# A nanobody against a winged helix-turn-helix protein

The target is a winged helix-turn-helix DNA-binding domain protein from an unclassified member of the Caudoviricetes. Its site combines a partly nonpolar helix face, neighboring strands and loops rich in aspartate.

Target sequence: MYSIQRLASMLTGGDVVAGCYYKILKAVHDGNLRDYDLNIDIYCNALSYLERCHAIKMLDSDDWAITDFGKDVVTRAENMK

Starting nanobody (VHH): QVQLVESGGGLVQPRGSLRLSCAASGFNISVLRMSWYRQAPGKEREMVSTISASGSSTNYSDSVKGRFTISRDNAKNTVYLHMNSLKPEDTAVYYCNAEAGRNSPWGQGTQVTVSS

Predicted complex (target, then binder):
Amino acid sequence: MYSIQRLASMLTGGDVVAGCYYKILKAVHDGNLRDYDLNIDIYCNALSYLERCHAIKMLDSDDWAITDFGKDVVTRAENMK
Amino acid sequence: QVQLVESGGGLVQPRGSLRLSCAASGFNISVLRMSWYRQAPGKEREMVSTISASGSSTNYSDSVKGRFTISRDNAKNTVYLHMNSLKPEDTAVYYCNAEAGRNSPWGQGTQVTVSS
């Protein structure tokens, strides 16, 4: 289980794949996930990774929602920029 | 290589049954809503059924409601369409696809032919 600081640092540390994962986390946070046009394998890998980290969860409606942990990660990551 | 492969189609008599399968490789469908589509000669591709990522919610077009059942097995990375009470108007090539934007692959489809 990642801490807020560790996950925020990993997602903003300059790695291209991690940057794509952060963009997906922000899209879930902002409610615009359906607007993203990514290769399907990257899209699926990002969602699976963020769910495993408990930053997002799937609702019964088949929508993704950010968790309280995920909100804290976004706040920390935005402060690091 | 990302790929969707449909199978299980064939020639059946009216009121017959078929089970279609859609196997995904190169990506994990467990986080995706999945849909079955069909396209008859001279017609546009139409959605037939959709299933939520968890499998807890399903929807069907009016033309197949009550006769077709969509299901999924995320451990096998596979979606199914159980087709009962088949009619000649169900004749089409059947495709599965993800609601993951424009980059979801299309397979070759599987032909279903219901004799008249």
């Amino acid at each position: 289980m990642y801490s807020i600081q560790r996950l925020a640092s990993m997602l903003t540390g300059g790695d291209v794949v991690a940057g794509c994962y952060y963009k997906i986390l922000k899209a879930v946070h902002d409610g615009n996930l359906r607007d993203y046009d990514l290769n399907i394998d990257i899209y699926c890998n990002a969602l699976s990774y963020l769910e495993r980290c408990h930053a997002i969860k799937m609702l019964d409606s088949d929508d993704w929602a950010i968790t309280d942990f995920g909100k804290d990660v976004v706040t920390r990551a935005e402060n690091m920029k | 290589q990302v790929q969707l492969v449909e199978s299980g189609g064939g020639l059946v008599q009216p009121r017959g049954s078929l089970r279609l399968s859609c196997a995904a490789s190169g990506f994990n469908i467990s986080v995706l809503r999945m849909s079955w589509y069909r396209q008859a000669p001279g017609k546009e591709r139409e959605m037939v059924s959709t299933i939520s990522a968890s499998g807890s919610s399903t929807n069907y077009s009016d033309s197949v409601k009550g006769r077709f059942t969509i299901s999924r097995d995320n451990a096998k990375n596979t979606v199914y369409l159980h087709m009962n009470s088949l009619k000649p108007e169900d004749t089409a090539v059947y495709y599965c696809n993800a609601e993951a934007g424009r980059n979801s692959p299309w397979g070759q489809g599987t032909q279903v032919t219901v004799s008249s």

Numbering is sequential along each chain and follows no antibody scheme. Every structure here, like every gain, loss or unchanged result, is computed rather than measured.

At the start, the binder's CDR1 loop lies against the target helix bearing Ile40, Tyr43, Cys44 and Leu47. CDR2 meets the target's strands at Met58 and Asp62, while CDR3 reaches target Asp37 and Tyr43.

## CDR1 and its neighboring loops

Q: With V31T, S52Y, A53L and N103H, would the binder hold the target more firmly?

A: No, it is predicted to hold less firmly than the starting design. Originally, binder Val31 rests against target Cys44, Leu47 and Trp64, and binder Ser52 grazes target Asp62. Binder Ala53 meets target Met58 and Asp62, while binder Asn103 hydrogen-bonds to target Asp37. The mutant cannot be placed reliably, and no single replacement can be blamed.

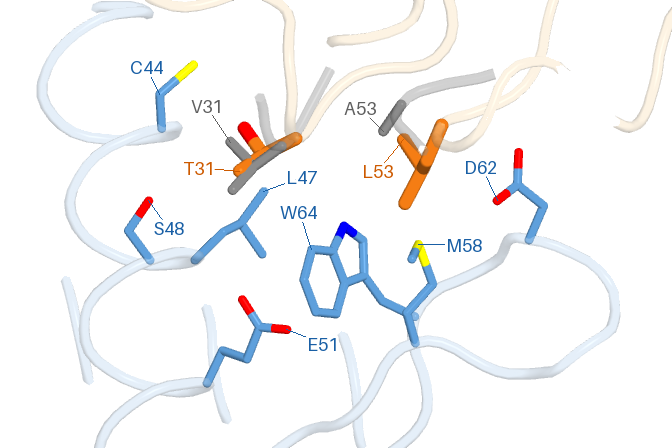
V31T and A53L near target Cys44, Leu47, Met58 and Trp64, with old side chains gray, new ones orange and target residues blue. Throughout, dashed lines are the polar contacts of just the one model drawn; a bond that most other predictions lack is treated as absent in the text.

Q: Does F27I strengthen the binder's hold?

A: No, predicted binding gets weaker. Binder Phe27 lies against target Ile40 and Asp41, whereas isoleucine touches Asp41 and Cys44. CDR3 contacts also shift, including a new salt bridge from binder Arg102 to target Asp37. The broad aromatic ring may cover this helix better than a smaller, branched side chain.

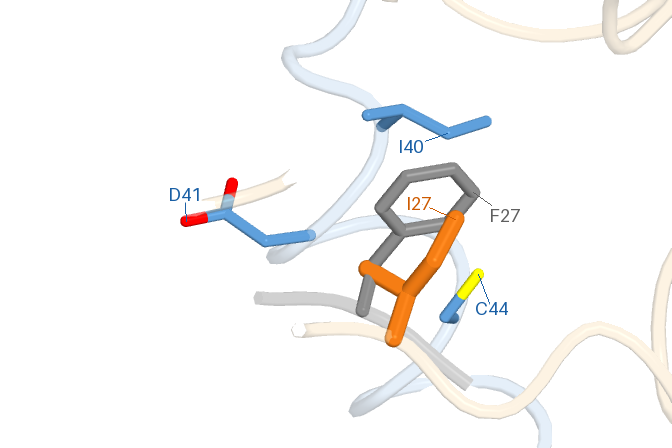
F27I beside target Ile40, Asp41 and Cys44.

Q: Does the mutant with F27L, L32V and A98H gain or lose affinity?

A: It loses a great deal of predicted affinity. Binder Phe27 and Leu32 both cover target Ile40, which binder Ala98 only brushes; the leucine also meets target Tyr43 and Cys44. Shrinking both large side chains could loosen this patch, but there is no dependable structure to check.

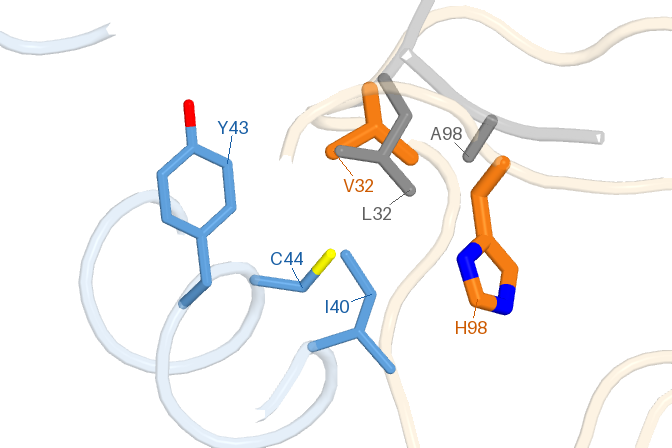
L32V and A98H beside target Ile40, Tyr43 and Cys44.

Q: How do G26E, F27P, A53V and N103Y alter the interaction?

A: The modelled interaction is greatly diminished, and the new contacts are uncertain. Binder Gly26 sits by target Asp41, so glutamate might be repelled there. Proline removes the ring of binder Phe27 and constrains the backbone. Neither effect can be separated from the other two replacements.

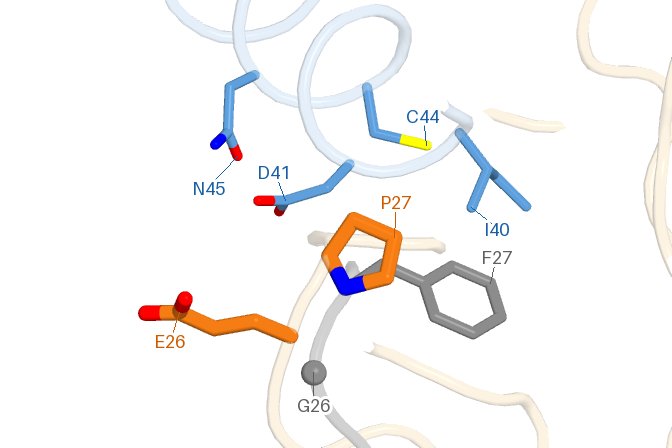
F27P and G26E near target Ile40, Asp41, Cys44 and Asn45.

Q: Would L32F, R33K and E99S give a firmer hold?

A: No, the predicted hold is far weaker. In the starting design, binder Leu32 sits on the target helix, binder Arg33 forms a salt bridge with target Asp62 despite lying near target Arg34, and binder Glu99 makes no lasting contact. Lysine keeps the charge but has less reach. With no trustworthy placement, the cause remains open.

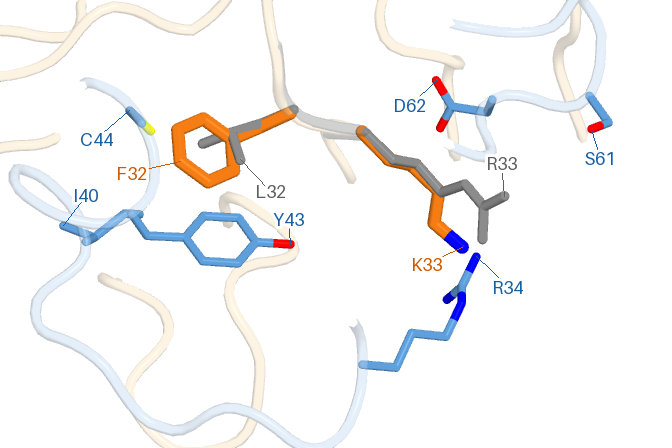
L32F and R33K, laid onto the earlier design's pose, near target Arg34, Ile40, Tyr43 and Asp62.

Q: Does V31P strengthen binding?

A: No, computed binding gets weaker. Binder Val31 occupies the nonpolar patch of target Cys44, Leu47 and Trp64. Proline is also nonpolar, but its ring may distort the loop. Where this mutant sits is unclear.

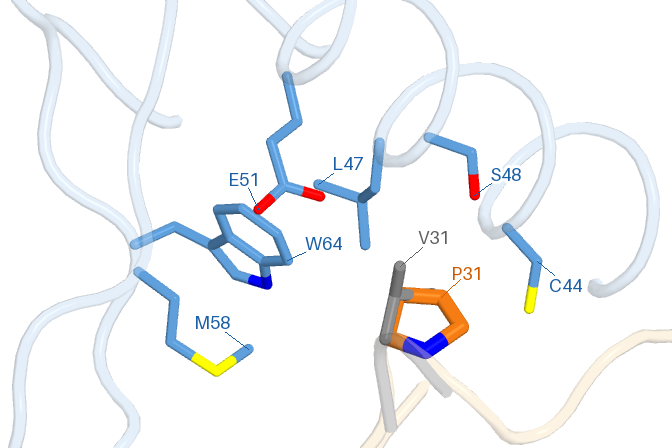
V31P beside target Cys44, Leu47 and Trp64.

Q: Is affinity gained or lost with F27L, V31H, A53Y and A100W?

A: Predicted affinity falls sharply. Three compact binder residues become rings: Val31 by target Trp64, Ala53 by target Met58 and Ala100 by target Tyr43. Crowding is plausible, as is the loss of binder Phe27, but no reliable arrangement emerges. The starting nanobody remains the best design so far.

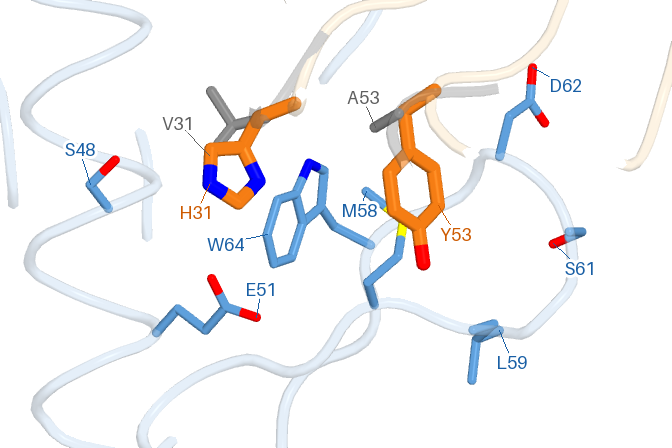
V31H and A53Y near target Glu51, Met58, Asp62 and Trp64.

## The strands and the adjoining helix face

Q: How do S30R, A53M, S54L and N103R alter the interaction?

A: The predicted interaction is enhanced. Neither binder serine had a steady contact. Now binder Arg30 forms a salt bridge with target Glu51, and binder Leu54 rests on target Met58, its backbone hydrogen-bonding to target Asp62. Binder Met53 keeps alanine's backbone bond and extends its packing from target Met58 to Asp62 and Trp64. Binder Arg103 lacks asparagine's bond to target Asp37.

Added nonpolar coverage and charge pairing probably help, though their shares are unknown. All four replacements are carried forward.

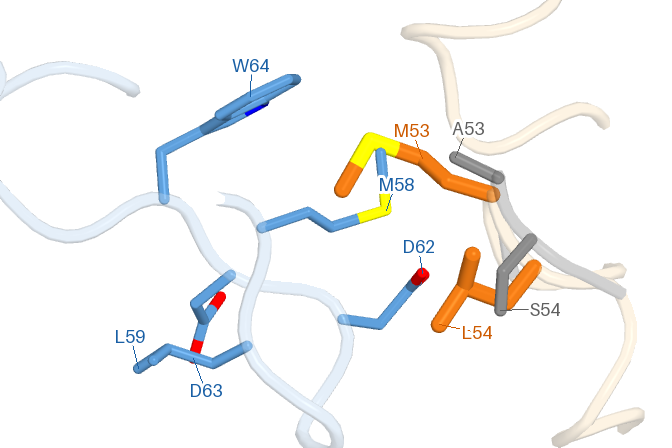
A53M and S54L beside target Met58, Asp62 and Trp64.

Q: With M53K, would this new design hold on more firmly?

A: No, it is predicted to hold about as firmly as before. Lysine keeps methionine's packing and adds a salt bridge and hydrogen bond to target Asp62. Elsewhere, binder Arg33 and Arg103 gain polar contacts, while binder Arg102 leaves target Ile40 and Tyr43. The gains and losses may cancel, and methionine stays.

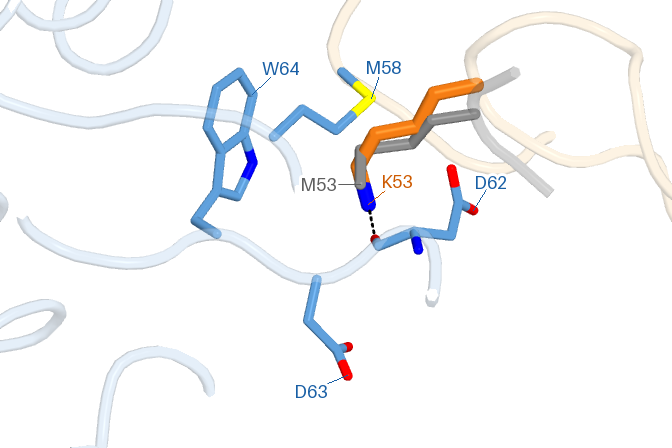
M53K beside target Met58, Asp62, Asp63 and Trp64.

Q: Does L32F strengthen the hold?

A: No, modelled binding weakens. Phenylalanine touches the same target residues as leucine: Ile40, Tyr43 and Cys44. Binder Arg102 loses its contacts with the first two, while binder Pro105 reaches target Ile40. The rigid ring may fit less comfortably beside CDR3.

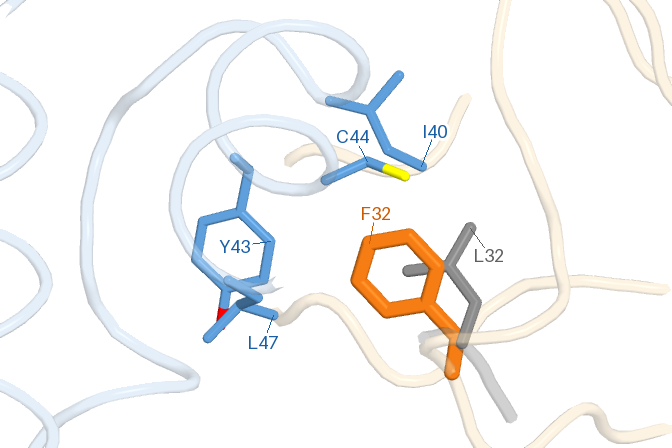
L32F beside target Ile40, Tyr43, Cys44 and Leu47.

Q: Does the V31N mutant gain or lose affinity against the best design so far?

A: It loses predicted affinity. Asparagine still meets target Cys44 and Leu47 and adds a hydrogen bond to target Ser48, but no longer touches target Trp64. That bond apparently fails to repay the lost nonpolar packing.

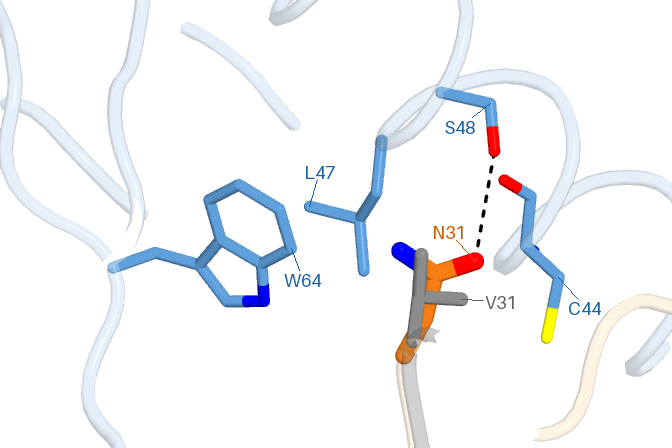
V31N beside target Cys44, Leu47, Ser48 and Trp64.

Q: What do S52N, M53K and P105M do to the interaction?

A: The computed interaction is enhanced. Where binder Ser52 leaned on target Asp62, asparagine hydrogen-bonds to the backbone of target Asp60. Binder Lys53 again pairs with target Asp62, and binder Met105 reaches target Ile40, where proline had no stable contact. Binder Ala100 takes over from binder Arg102 on target Ile40 and Tyr43.

Since M53K alone was neutral, one or both of its companions probably supply the gain. All three are carried forward.

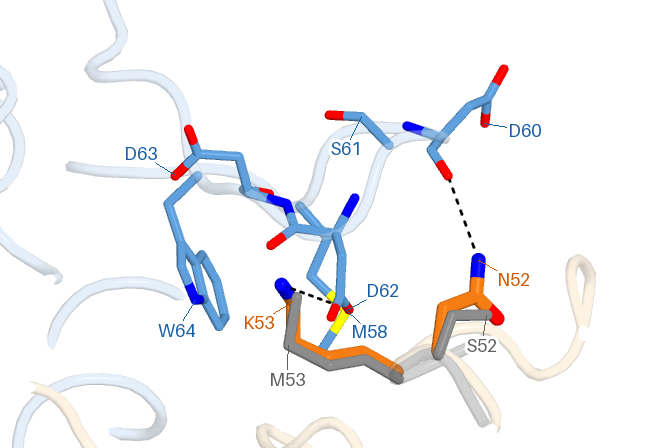
M53K and S52N near target Met58, Asp60, Asp62 and Trp64.

Q: Would G26K, L32T and R102Y make the binder hold more firmly?

A: No, it is expected to hold far less firmly. Binder Thr32 only skims target Cys44, giving up leucine's broad contact with the helix. Binder Tyr102 just brushes target Arg34, whereas arginine lay against target Asp35 and Tyr36 and shared a backbone hydrogen bond with the latter. Binder position 26 remains peripheral. Erosion of two patches at once may explain the size of the loss.

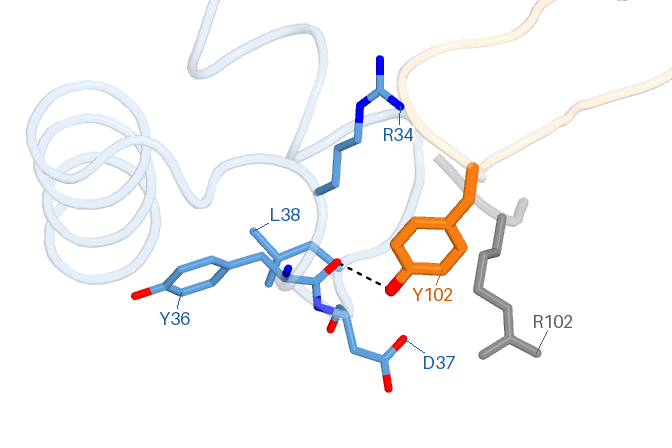
R102Y, with the old binder laid onto the new pose, near target Arg34, Tyr36, Asp37 and Leu38.

Q: Does K53M strengthen binding?

A: Yes, predicted binding strengthens, and the replacement is kept. Methionine gives up lysine's salt bridge and extra hydrogen bond to target Asp62, but retains the backbone bond and packing, and also touches target Asp63. It may benefit from having no charge to strip of water. The two residues tied earlier, so the preference seems to depend on their surroundings.

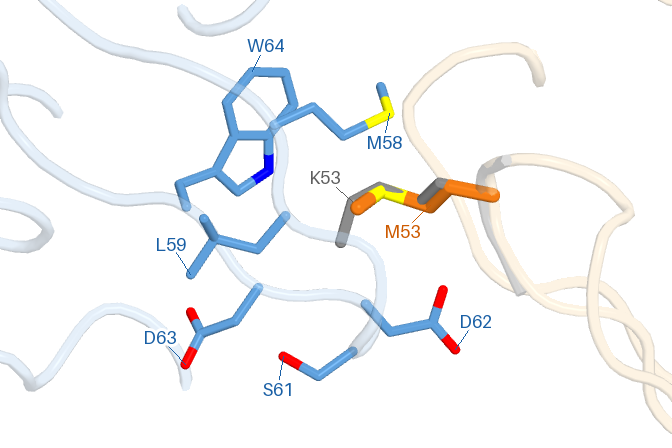
K53M beside target Met58, Asp62, Asp63 and Trp64.

## CDR3 and the loop around target Asp37

Q: Does G101N gain or lose affinity for the target?

A: It loses computed affinity. Binder Gly101 touches the target only lightly, while asparagine hydrogen-bonds to target Tyr43 and the backbone of target Leu33. However, binder Arg102 loses its backbone bond with target Tyr36, and binder Met53 leaves target Asp63. Glycine may allow a loop shape worth more than the added bonds.

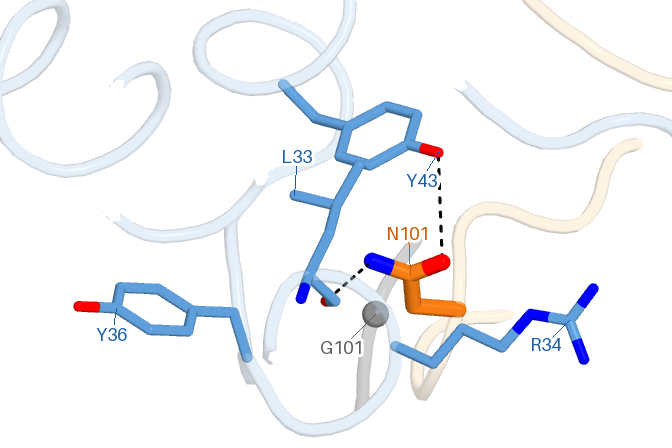
G101N beside target Leu33, Arg34, Tyr36 and Tyr43.

Q: How does R103N alter the interaction?

A: It leaves the predicted interaction essentially unaltered. Binder Arg103 lies along target Asp37 and Leu38, with a salt bridge to the aspartate and a hydrogen bond to target Asn39. Asparagine instead hydrogen-bonds to target Asp37 and the backbone of target Leu38. The two arrangements appear comparable, and arginine stays.

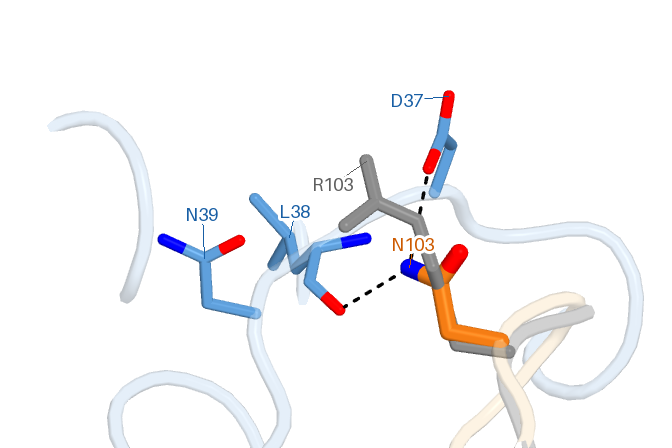
R103N beside target Asp37, Leu38 and Asn39.

## The whole interface

The best design overall carries S30R, S52N, A53M, S54L, N103R and P105M. It is predicted to bind far better than the start, with a confidently modelled interface.

Final sequence: QVQLVESGGGLVQPRGSLRLSCAASGFNIRVLRMSWYRQAPGKEREMVSTINMLGSSTNYSDSVKGRFTISRDNAKNTVYLHMNSLKPEDTAVYYCNAEAGRRSMWGQGTQVTVSS

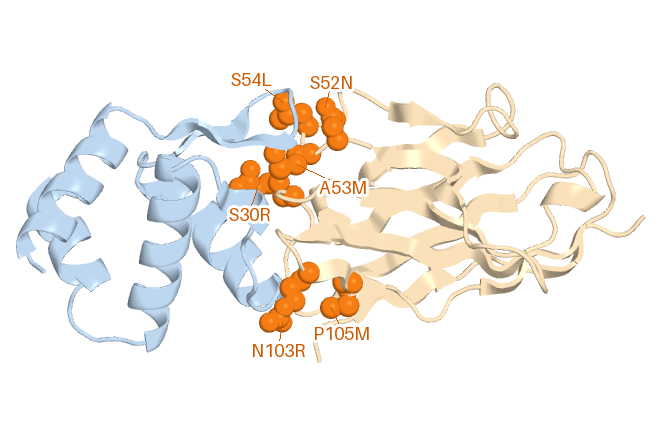
The final complex, with the target pale blue, the binder pale orange and side chains that differ from the start as orange spheres.

On the target's helix face, the predictions favor nonpolar binder residues of particular shapes: aromatic Phe27, compact Val31 and aliphatic Leu32. Every mutant that altered any of them fared worse. Binder Ala100 and Met105 add coverage of target Ile40.

At the strands, the favored design places binder Met53 and Leu54 over target Met58, with binder Asn52 bonding to the target backbone. Binder Arg30 and Arg33 pair with target Glu51 and Asp62, respectively. Of these five positions, only 53 was varied alone.

In the binder's CDR3, the predictions favor flexible Gly101 and an intact backbone pairing between Arg102 and target Tyr36, while position 103 accepts arginine or asparagine. They argue against proline at binder position 31, phenylalanine at 32, and new hydrogen bonds that cost existing nonpolar packing or backbone pairing.